# An antibody Fv against a helix-turn-helix protein

This site poses a problem of mixed chemistry. Acidic and basic side chains lie among exposed tyrosines, polar amides and backbone groups, so a binder has to cover nonpolar surface while giving nearby charges and hydrogen-bonding groups suitable partners. The target is a DNA-binding helix-turn-helix protein from Eubacterium, possibly a single domain of it.

Target: MNKEPETFNSLEQIKKICKEQGISVYKLSKESGIPYSSLNNMFNRNTDPSLSTLTKICYGLNISLSDFFSPAPSNVLLLNDEDREFMQLYNLLPKTKKQRLRAYLDGLVDDERSR

Starting Fv: VH: QVQLQQSGADLVRPGASVKLSCTASGFDLTRHFIHWVKQRPEQGLEWIGRIKPRRGVTKYAPKFQDKATLTADTSSNTAYLQLSSLTSEDTAVYYCGRDDHIQSWGQGTTLTVSS VL: DIVMTQSQKLMSTSVGDRVSITCKASQIILEEVAWYQQKPGQSPKPLIYLASQRNTGVPDRFTGSGSGTDFTLTINNVQSDDLADYFCLQTYDDTLTFGAGTKLELK

Predicted structure:
Amino acid sequence: MNKEPETFNSLEQIKKICKEQGISVYKLSKESGIPYSSLNNMFNRNTDPSLSTLTKICYGLNISLSDFFSPAPSNVLLLNDEDREFMQLYNLLPKTKKQRLRAYLDGLVDDERSR
Amino acid sequence: QVQLQQSGADLVRPGASVKLSCTASGFDLTRHFIHWVKQRPEQGLEWIGRIKPRRGVTKYAPKFQDKATLTADTSSNTAYLQLSSLTSEDTAVYYCGRDDHIQSWGQGTTLTVSS
Amino acid sequence: DIVMTQSQKLMSTSVGDRVSITCKASQIILEEVAWYQQKPGQSPKPLIYLASQRNTGVPDRFTGSGSGTDFTLTINNVQSDDLADYFCLQTYDDTLTFGAGTKLELK
């Protein structure tokens, strides 16, 4: 039972964030510096934005590209400063080192439970 | 649950400065715009300015350009309004609010400037 | 600065009535208008954004309309809980401006 991987829909994410902020296409144009007609065409034609265009959109929405792709933003707000710093360092790691760190943490947790 | 918690009422003398705070809970301040609004009974609601906390970018109403300074401390999830050279005209309730159409409001801070 | 004019400062009504509160912009502002309700001692409560979009939790009897320069907040079947001050806000310009407000009270 093989299924195709889900693709990320940048336009739907942009619409979602605009709705959360209550921001219009006009206002996004003003904040991002992208011409109104270009944004309007993007939405009307369901055209995926280029990375350059997406970067400008995120600037206008006051978010980073990583925020744009992140799950629910409220989960980030539950971290204290120490945990936030840890997550920032973790996010800089390549995938293989993240896996090694996870295995190390699992071992430390198991040791605390055994003692 | 989205909340903006503002600092308590303050009584200050003319000529002093004051720094009012607005702490976000339930969301990451760096992903949103924060506005500040002044309210006096005879003058109604006046928009002071807004800040994009992630980059510290600000815009001010011309009336408040030399009176108000907007800042944010992303590590404490808190936005600030500093008012300088206080006079009786600065006696008001001050609100913070989130995002383009000011969709979430703090409870307000009453500032009284009196000798 | 864009001036938002609410021509009626005070409106008297009865429970069950339909009330229309108007707001006029000094220039064309598209649909960049929001409406707020404020009761004494409380912060403003958002009702409408982008001229006609209801904020979450706002009853269907509140409707917004208009574009360009002329905007209307309509309250159908007025309840006693609706007696408050109502303000419009334009978000078209870099400098945001509020209307002076309209107080809705019982006859």
């Amino acid at each position: 039972m093989n299924k195709e991987p889900e693709t990320f829909n940048s336009l739907e994410q942009i619409k979602k964030i605009c709705k959360e902020q209550g921001i219009s296409v006009y206002k996004l144009s003003k904040e991002s510096g992208i011409p109104y007609s270009s944004l309007n065409n993007m939405f009307n034609r369901n055209t995926d934005p280029s990375l350059s265009t997406l970067t400008k959109i995120c600037y206008g929405l006051n978010i980073s590209l990583s925020d744009f792709f992140s799950p629910a933003p409220s989960n980030v707000l539950l971290l204290n400063d120490e945990d936030r710093e840890f997550m920032q360092l973790y996010n800089l790691l390549p995938k293989t080192k993240k896996q090694r760190l996870r295995a190390y943490l699992d071992g430390l947790v198991d040791d605390e439970r055994s003692r | 649950q989205v909340q903006l918690q503002q600092s308590g009422a303050d009584l200050v003398r003319p000529g002093a400065s004051v720094k009012l705070s607005c702490t976000a809970s339930g969301f990451d301040l760096t992903r949103h715009f924060i506005h500040w609004v002044k309210q006096r009974p005879e003058q109604g609601l006046e928009w002071i300015g807004r800040i994009k906390p992630r980059r510290g970018v600000t815009k001010y109403a011309p009336k408040f350009q030399d009176k108000a300074t907007l800042t944010a401390d992303t590590s404490s999830n808190t936005a600030y309004l500093q008012l300088s050279s206080l006079t009786s005209e600065d006696t008001a309730v001050y609100y913070c609010g989130r995002d383009d159409h000011i969709q979430s409001w703090g409870q307000g801070t009453t500032l009284t400037v009196s000798s | 600065d864009i001036v938002m004019t609410q021509s009626q400062k005070l409106m008297s009504t009865s429970v069950g009535d339909r009330v229309s509160i108007t707001c006029k912009a000094s220039q064309i502002i598209l649909e960049e208008v929001a409406w707020y309700q404020q009761k004494p001692g409380q912060s403003p409560k958002p009702l409408i954004y982008l001229a006609s979009q209801r904020n979450t939790g706002v009853p269907d009897r509140f409707t917004g309309s208009g574009s360009g320069t002329d905007f209307t907040l309509t309250i159908n079947n007025v309840q006693s809980d609706d007696l408050a001050d109502y303000f419009c806000l334009q978000t078209y310009d870099d400098t945001l401006t509020f209307g002076a407000g309209t107080k809705l009270e019982l006859k």

Every structure and outcome here comes from prediction, and no binding was measured. The prefixes H: and L: mark the antibody's heavy and light chains, each numbered sequentially, and target residues have no prefix.

## Around Tyr59, Gly22 and Asn62

The first mutant is H:Arg55Phe/H:His101Gln. H:Arg55, in CDR-H2, rests against Tyr59, and H:His101, in CDR-H3, hydrogen-bonds to the Gly22 backbone. The pair is predicted to strengthen binding and becomes the best design so far. The phenylalanine covers Tyr59, Asn62 and Ile63, while the glutamine simply lies against Gly22. H:Phe33 also reaches Leu61, and H:Arg54 gains a backbone hydrogen bond to Asn62. A ring plausibly suits this partly nonpolar patch better than a flexible cation, though either mutation could be responsible.

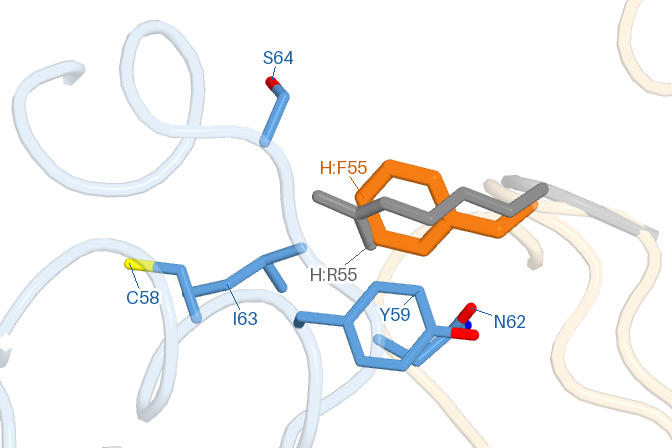
H:Arg55Phe near Tyr59, Asn62 and Ile63, with the old side chain gray, the new one orange and target residues blue. Each close-up shows one of several predicted models, with close polar atoms joined by dashes; the text goes by what most predictions agree on, which may be fewer bonds.

H:His32Asn/L:Glu32Ile alters the first CDR of each chain. The histidine makes a backbone hydrogen bond to Asn62, and the glutamate hydrogen-bonds to Ser24 and touches Tyr26. By the score this mutant is far inferior, and the model cannot place it reliably. Isoleucine has no side-chain partner to offer Ser24, but the loss of the histidine may matter as much.

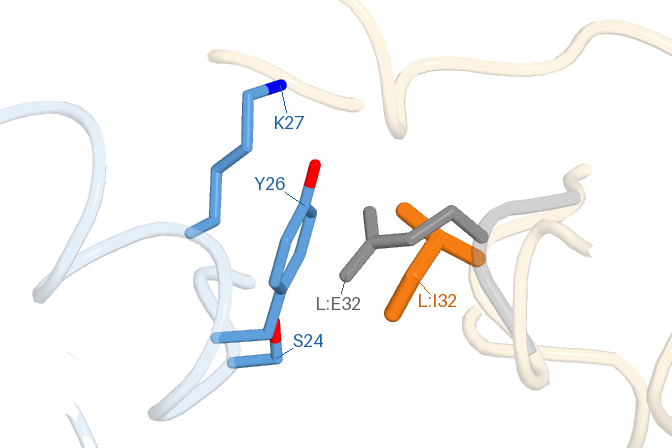
L:Glu32Ile overlaid on the earlier pose, beside Ser24, Tyr26 and Lys27.

## The surface from Gln21 to Lys30

In L:Leu50Arg/L:Asp94Tyr, the outgoing CDR-L2 leucine contacts Ser24 and the CDR-L3 aspartate forms a salt bridge with Lys30. Predicted binding is about unchanged, so neither mutation is kept. The arginine still meets Ser24, and the tyrosine lies along Lys30 and hydrogen-bonds to its backbone, perhaps making up for the lost ion pair.

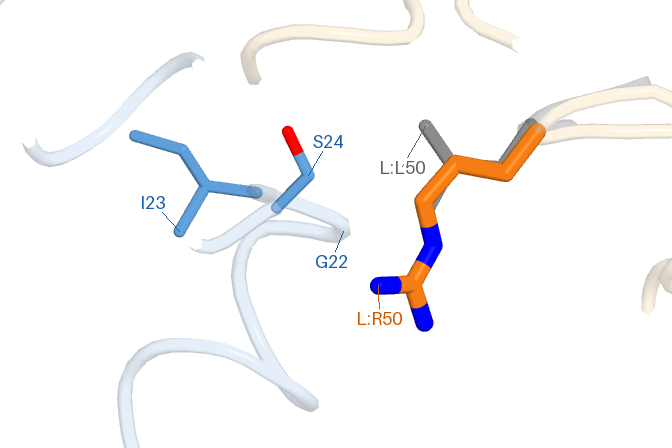
L:Leu50Arg with Gly22, Ile23 and Ser24.

L:Tyr92His replaces a CDR-L3 ring that packs against Tyr26, at a position with backbone hydrogen bonds to Tyr26 and Lys30. The score is much the same, and the tyrosine stays. Histidine packs against Tyr26 and hydrogen-bonds to it, although the backbone bonds disappear. A smaller aromatic ring seems an adequate substitute.

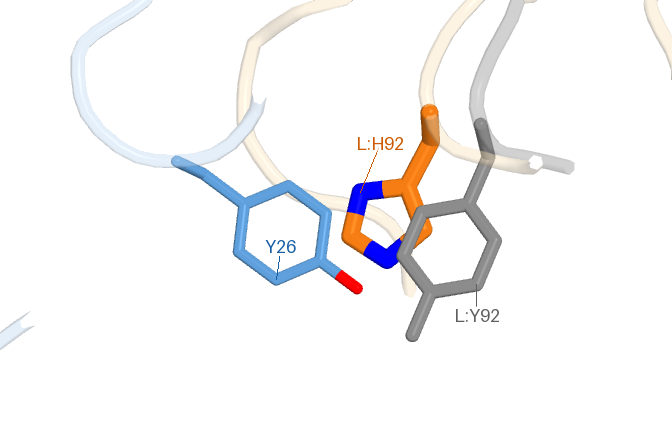
L:Tyr92His beside Tyr26.

Next comes H:Asp99Ser/L:Leu30Met, at a CDR-H3 residue touching Gln21 and a CDR-L1 residue touching Tyr26. The mutant is level with the best design so far and is set aside. Both replacements keep the same partners, while H:Phe33 trades Leu61 for Ile23, suggesting some latitude in these contacts.

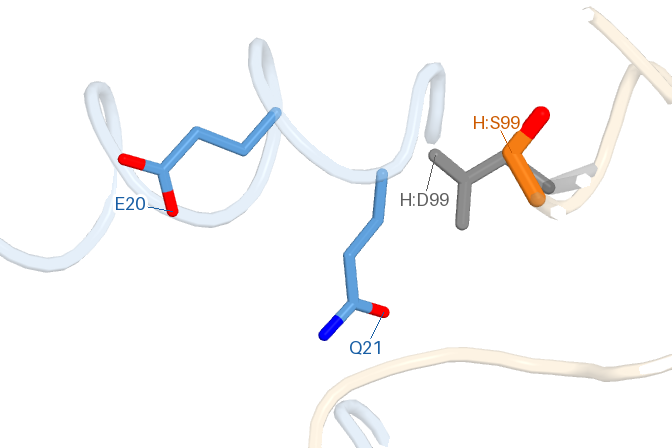
H:Asp99Ser near Glu20 and Gln21.

H:Leu29Tyr/L:Asp93Thr changes residues that only graze Asn62 and Lys30, respectively. It is predicted to weaken binding greatly. The pose shifts, the tyrosine finds no stable partner, and the threonine remains marginal to Lys30. Direct contacts explain little here, but the original residues may support the shapes of their loops.

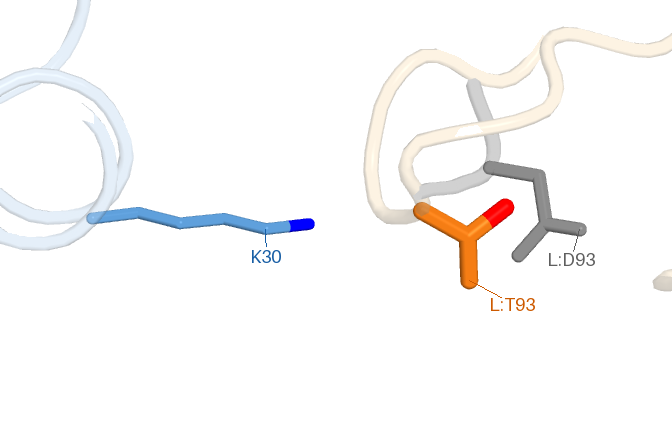
L:Asp93Thr beside Lys30.

## CDR-H2 and its neighbors

H:Arg54Glu reverses the charge of a residue that forms a salt bridge with Asp67, packs against Asn62 and shares a backbone hydrogen bond with it. The result is far inferior by the score. Glutamate still touches Asn62 but brings a negative charge close to Asp67, and L:Tyr92 loses its backbone bond to Tyr26. Swapping attraction for repulsion probably contributes, at least in this sequence background.

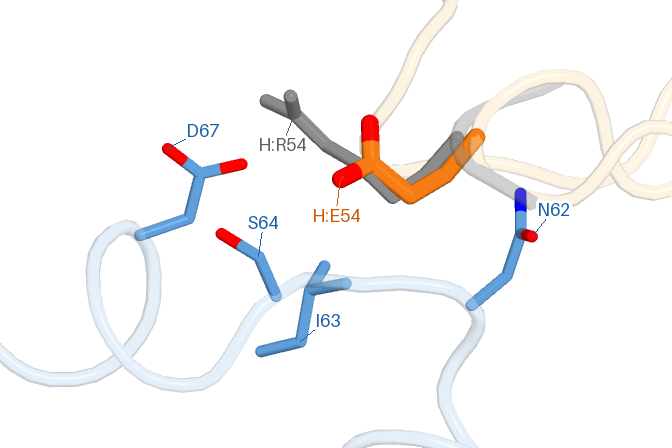
H:Arg54Glu among Asn62, Ile63, Ser64 and Asp67.

H:Phe27Asn/H:Phe55Tyr/L:Tyr92Asp changes a ring that brushes Val76, the ring covering Tyr59, Asn62 and Ile63, and the ring against Tyr26. A large weakening of binding is predicted. H:Asn27 has no lasting contact, H:Tyr55 keeps Tyr59 and Asn62 and hydrogen-bonds to the Ile63 backbone, and L:Asp92 retains only the backbone bond to Lys30. Lost packing on Tyr26 is one plausible cause, and disturbance of CDR-H1 is another.

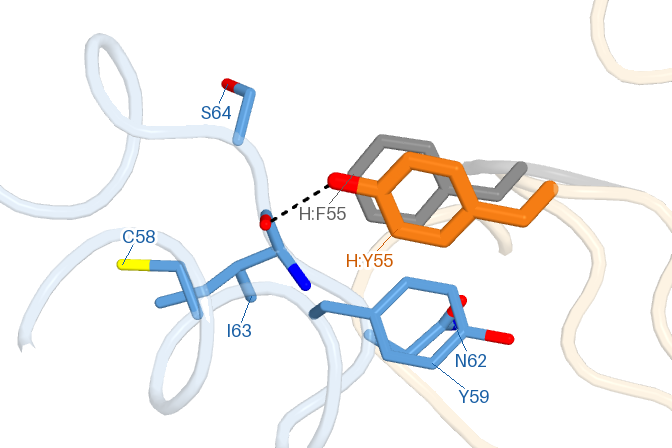
H:Phe55Tyr near Tyr59, Asn62 and Ile63.

In H:Arg50Lys/H:Phe55Trp/L:Asp94Asn, the original residues provide a salt bridge to Glu31, packing around Tyr59 and a salt bridge to Lys30. This mutant proves far inferior by the score and yields no dependable pose. A shorter cation, a bulkier ring and a lost charge could each contribute, and their effects cannot be separated.

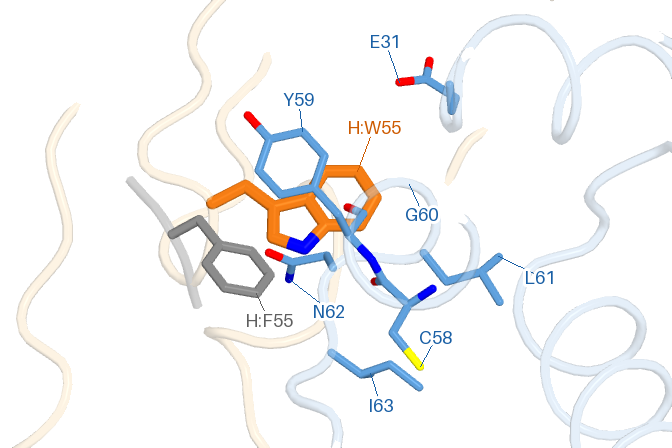
H:Phe55Trp overlaid on the earlier pose, near Tyr59, Asn62 and Ile63.

H:Arg54Lys/L:Tyr92Ile revisits the partners of Asp67 and Tyr26. Binding is predicted to weaken. Lysine preserves the salt bridge and touches Asn62 and Ser64, but lacks the backbone bond to Asn62. Isoleucine still meets Tyr26, while H:Asp100 loses its backbone bond to Gln21 and its packing on Ile23 and Lys27. Keeping the positive charge is not enough to protect this pair, and the missing ring may be the cost.

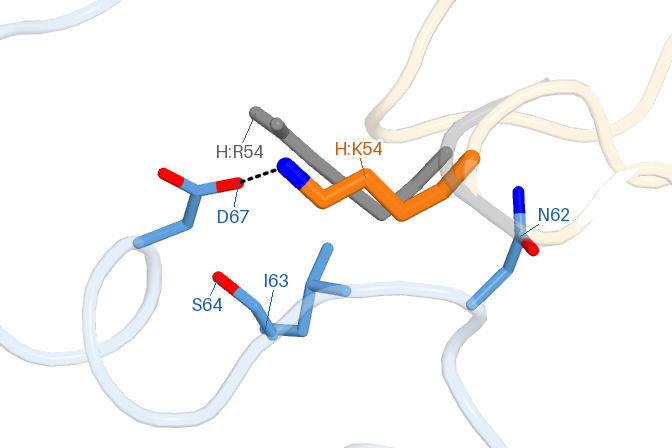
H:Arg54Lys with Asn62, Ile63, Ser64 and Asp67.

## CDR-L3 against Tyr26

L:Tyr92Arg puts a long cation in place of the ring against Tyr26. On its own, it makes the design far inferior by the score. Arginine touches and hydrogen-bonds to Tyr26, but L:Leu30 loses contact with that residue. The added charge may sit poorly near Lys27 and Lys30.

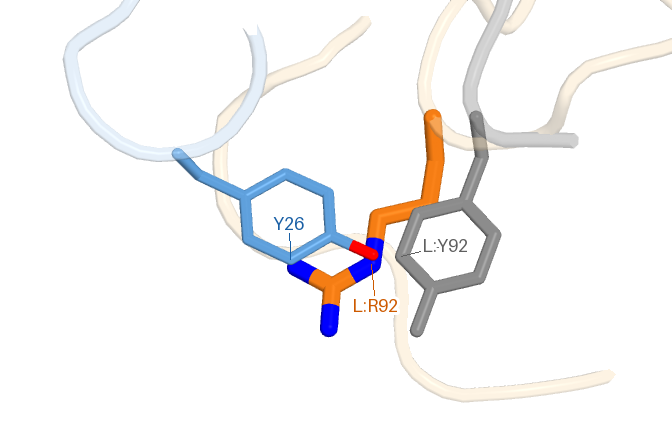
L:Tyr92Arg beside Tyr26.

L:Tyr92Leu exchanges the same ring for an aliphatic side chain. The prediction is weaker binding, though the drop is smaller than with arginine. Leucine keeps the Tyr26 packing and the backbone bond to Lys30, but L:Asp94 ends up near the like-charged Glu31, and H:Arg54 and H:Asp100 lose backbone bonds. With histidine tolerated and leucine not, this position appears to want a flat ring more than hydrophobicity alone.

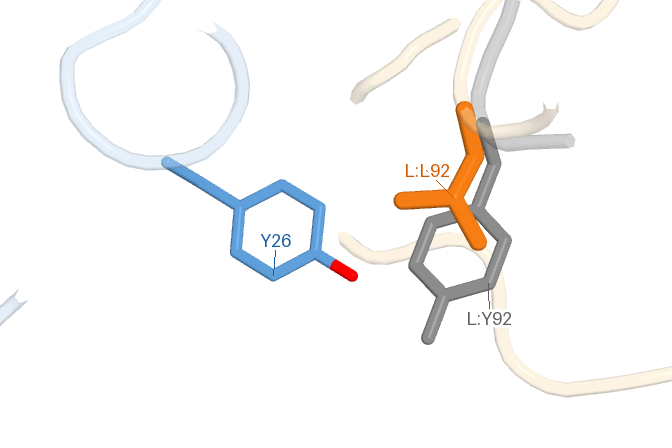
L:Tyr92Leu beside Tyr26, with the old binder overlaid on the new pose.

## The heavy chain from Gln21 to Val76

H:Lys52Tyr/H:Pro53Asn/H:Phe55His reworks CDR-H2. The lysine pairs with Glu31, hydrogen-bonds to the Gly60 backbone and touches Asn62. The proline grazes Asn62, and the phenylalanine covers the Tyr59 patch. Binding is predicted to weaken sharply, and no trustworthy pose emerges. Removing both a salt bridge and a proline that likely shapes the loop may be too disruptive, though no single mutation can be blamed.

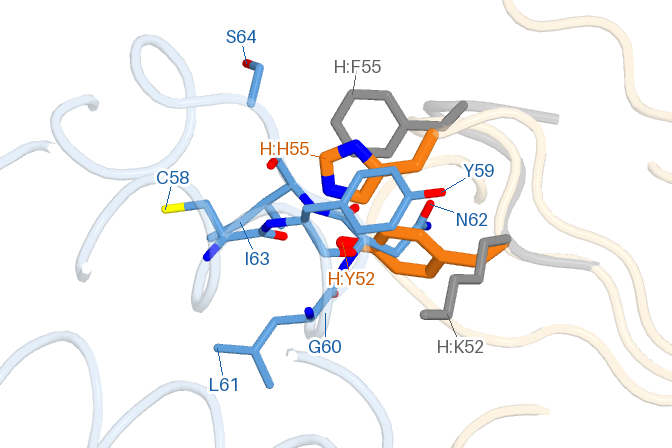
H:Lys52Tyr and H:Phe55His overlaid on the earlier pose, near Tyr59, Gly60, Asn62 and Ile63.

H:Asp99Asn turns the acid against Gln21 into an amide of similar size. It is superior by the score and is carried forward. Asparagine still touches Gln21, while H:Asp100 gives up its backbone bond to Gln21 and its packing on Ile23 and Lys27, so the contacts do not account for the gain. Removing a charge near Glu20 might help, but serine, also neutral, brought no gain when paired with L:Leu30Met.

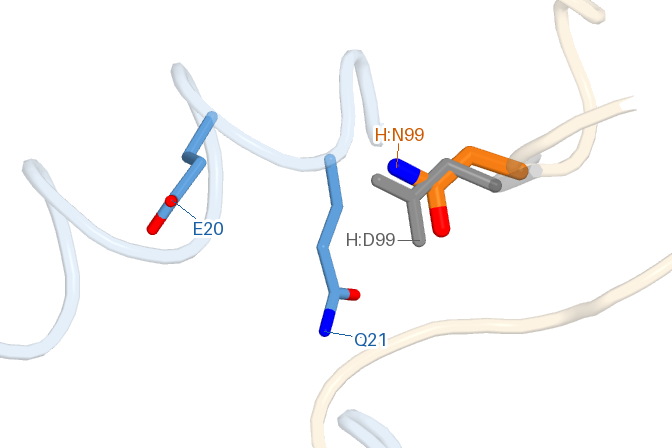
H:Asp99Asn near Glu20 and Gln21.

On that background comes H:Asp28Leu/H:Arg54Glu/L:Tyr92His. The CDR-H1 aspartate skims Asn75 and Leu78, the arginine touches Asn62 and pairs with Asp67, and the tyrosine lies against Tyr26. Together the mutations are predicted to strengthen binding, and all three are kept. H:Leu28 packs against Pro73 and Val76. H:Glu54 contacts Asn62, Ile63 and Ser64 and makes a backbone bond to Asn62, despite remaining near Asp67. L:His92 keeps both backbone bonds and adds a hydrogen bond to Tyr26. H:Leu29 also takes over from H:Thr30 in bonding to Asn62.

The new nonpolar contact is an appealing explanation, since the glutamate alone was very costly and the histidine alone made little difference. However, the leucine is never tested alone, and the background now includes H:Asn99.

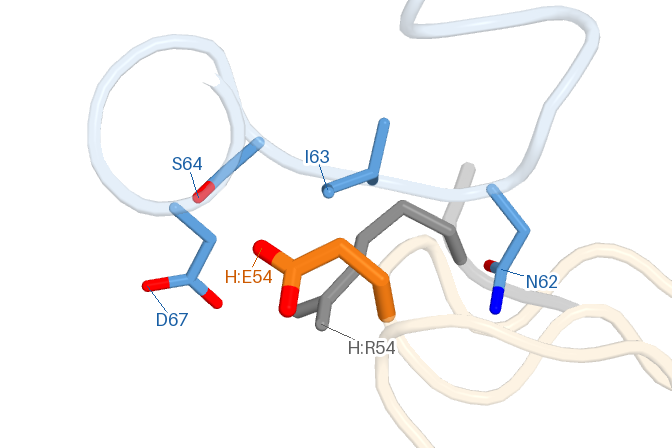
H:Arg54Glu in the triple mutant, with Asn62, Ile63, Ser64 and Asp67.

## The complex as a whole

The best design overall carries H:Asp28Leu/H:Arg54Glu/H:Arg55Phe/H:Asp99Asn/H:His101Gln/L:Tyr92His. It is far superior to the start by the score, and its interface is predicted with confidence.

Final Fv: VH: QVQLQQSGADLVRPGASVKLSCTASGFLLTRHFIHWVKQRPEQGLEWIGRIKPEFGVTKYAPKFQDKATLTADTSSNTAYLQLSSLTSEDTAVYYCGRNDQIQSWGQGTTLTVSS VL: DIVMTQSQKLMSTSVGDRVSITCKASQIILEEVAWYQQKPGQSPKPLIYLASQRNTGVPDRFTGSGSGTDFTLTINNVQSDDLADYFCLQTHDDTLTFGAGTKLELK

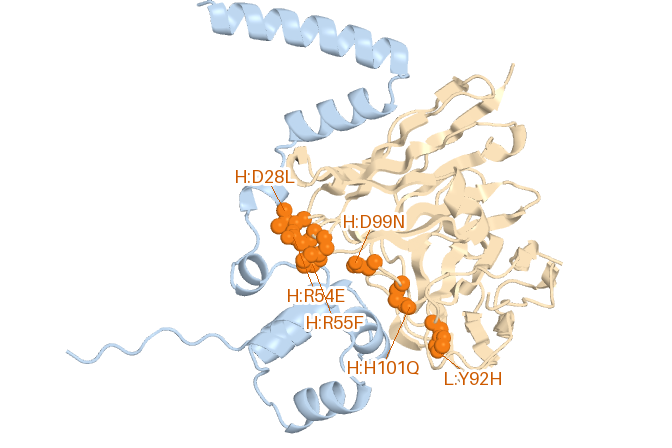
The final complex, with the target pale blue, the binder pale orange and side chains that differ from the start as orange spheres.

The predictions favor a heavy chain that surrounds Asn62 with backbone hydrogen bonds and packing, and a light chain that covers Tyr26 with an uncharged aromatic ring, tyrosine or histidine, at light-chain position 92. They also favor a neutral H:Asn99 beside Gln21. H:Phe55 on Tyr59 and Ile63, and H:Leu28 on Pro73 and Val76, supply nonpolar cover, although each has support only in combination.

The modelled interface retains salt bridges from H:Arg50 and H:Lys52 to Glu31, from H:Asp100 to Lys27 and from L:Asp94 to Lys30, along with the hydrogen bond from L:Glu32 to Ser24. The Lys30 bridge appears replaceable, and the Asp67 bridge is dispensable only in a suitable context. The computed outcomes argue against arginine or aliphatic residues at light-chain position 92, against introducing H:Glu54 without accompanying changes, and against assuming that a loop residue is free to vary because it makes little contact.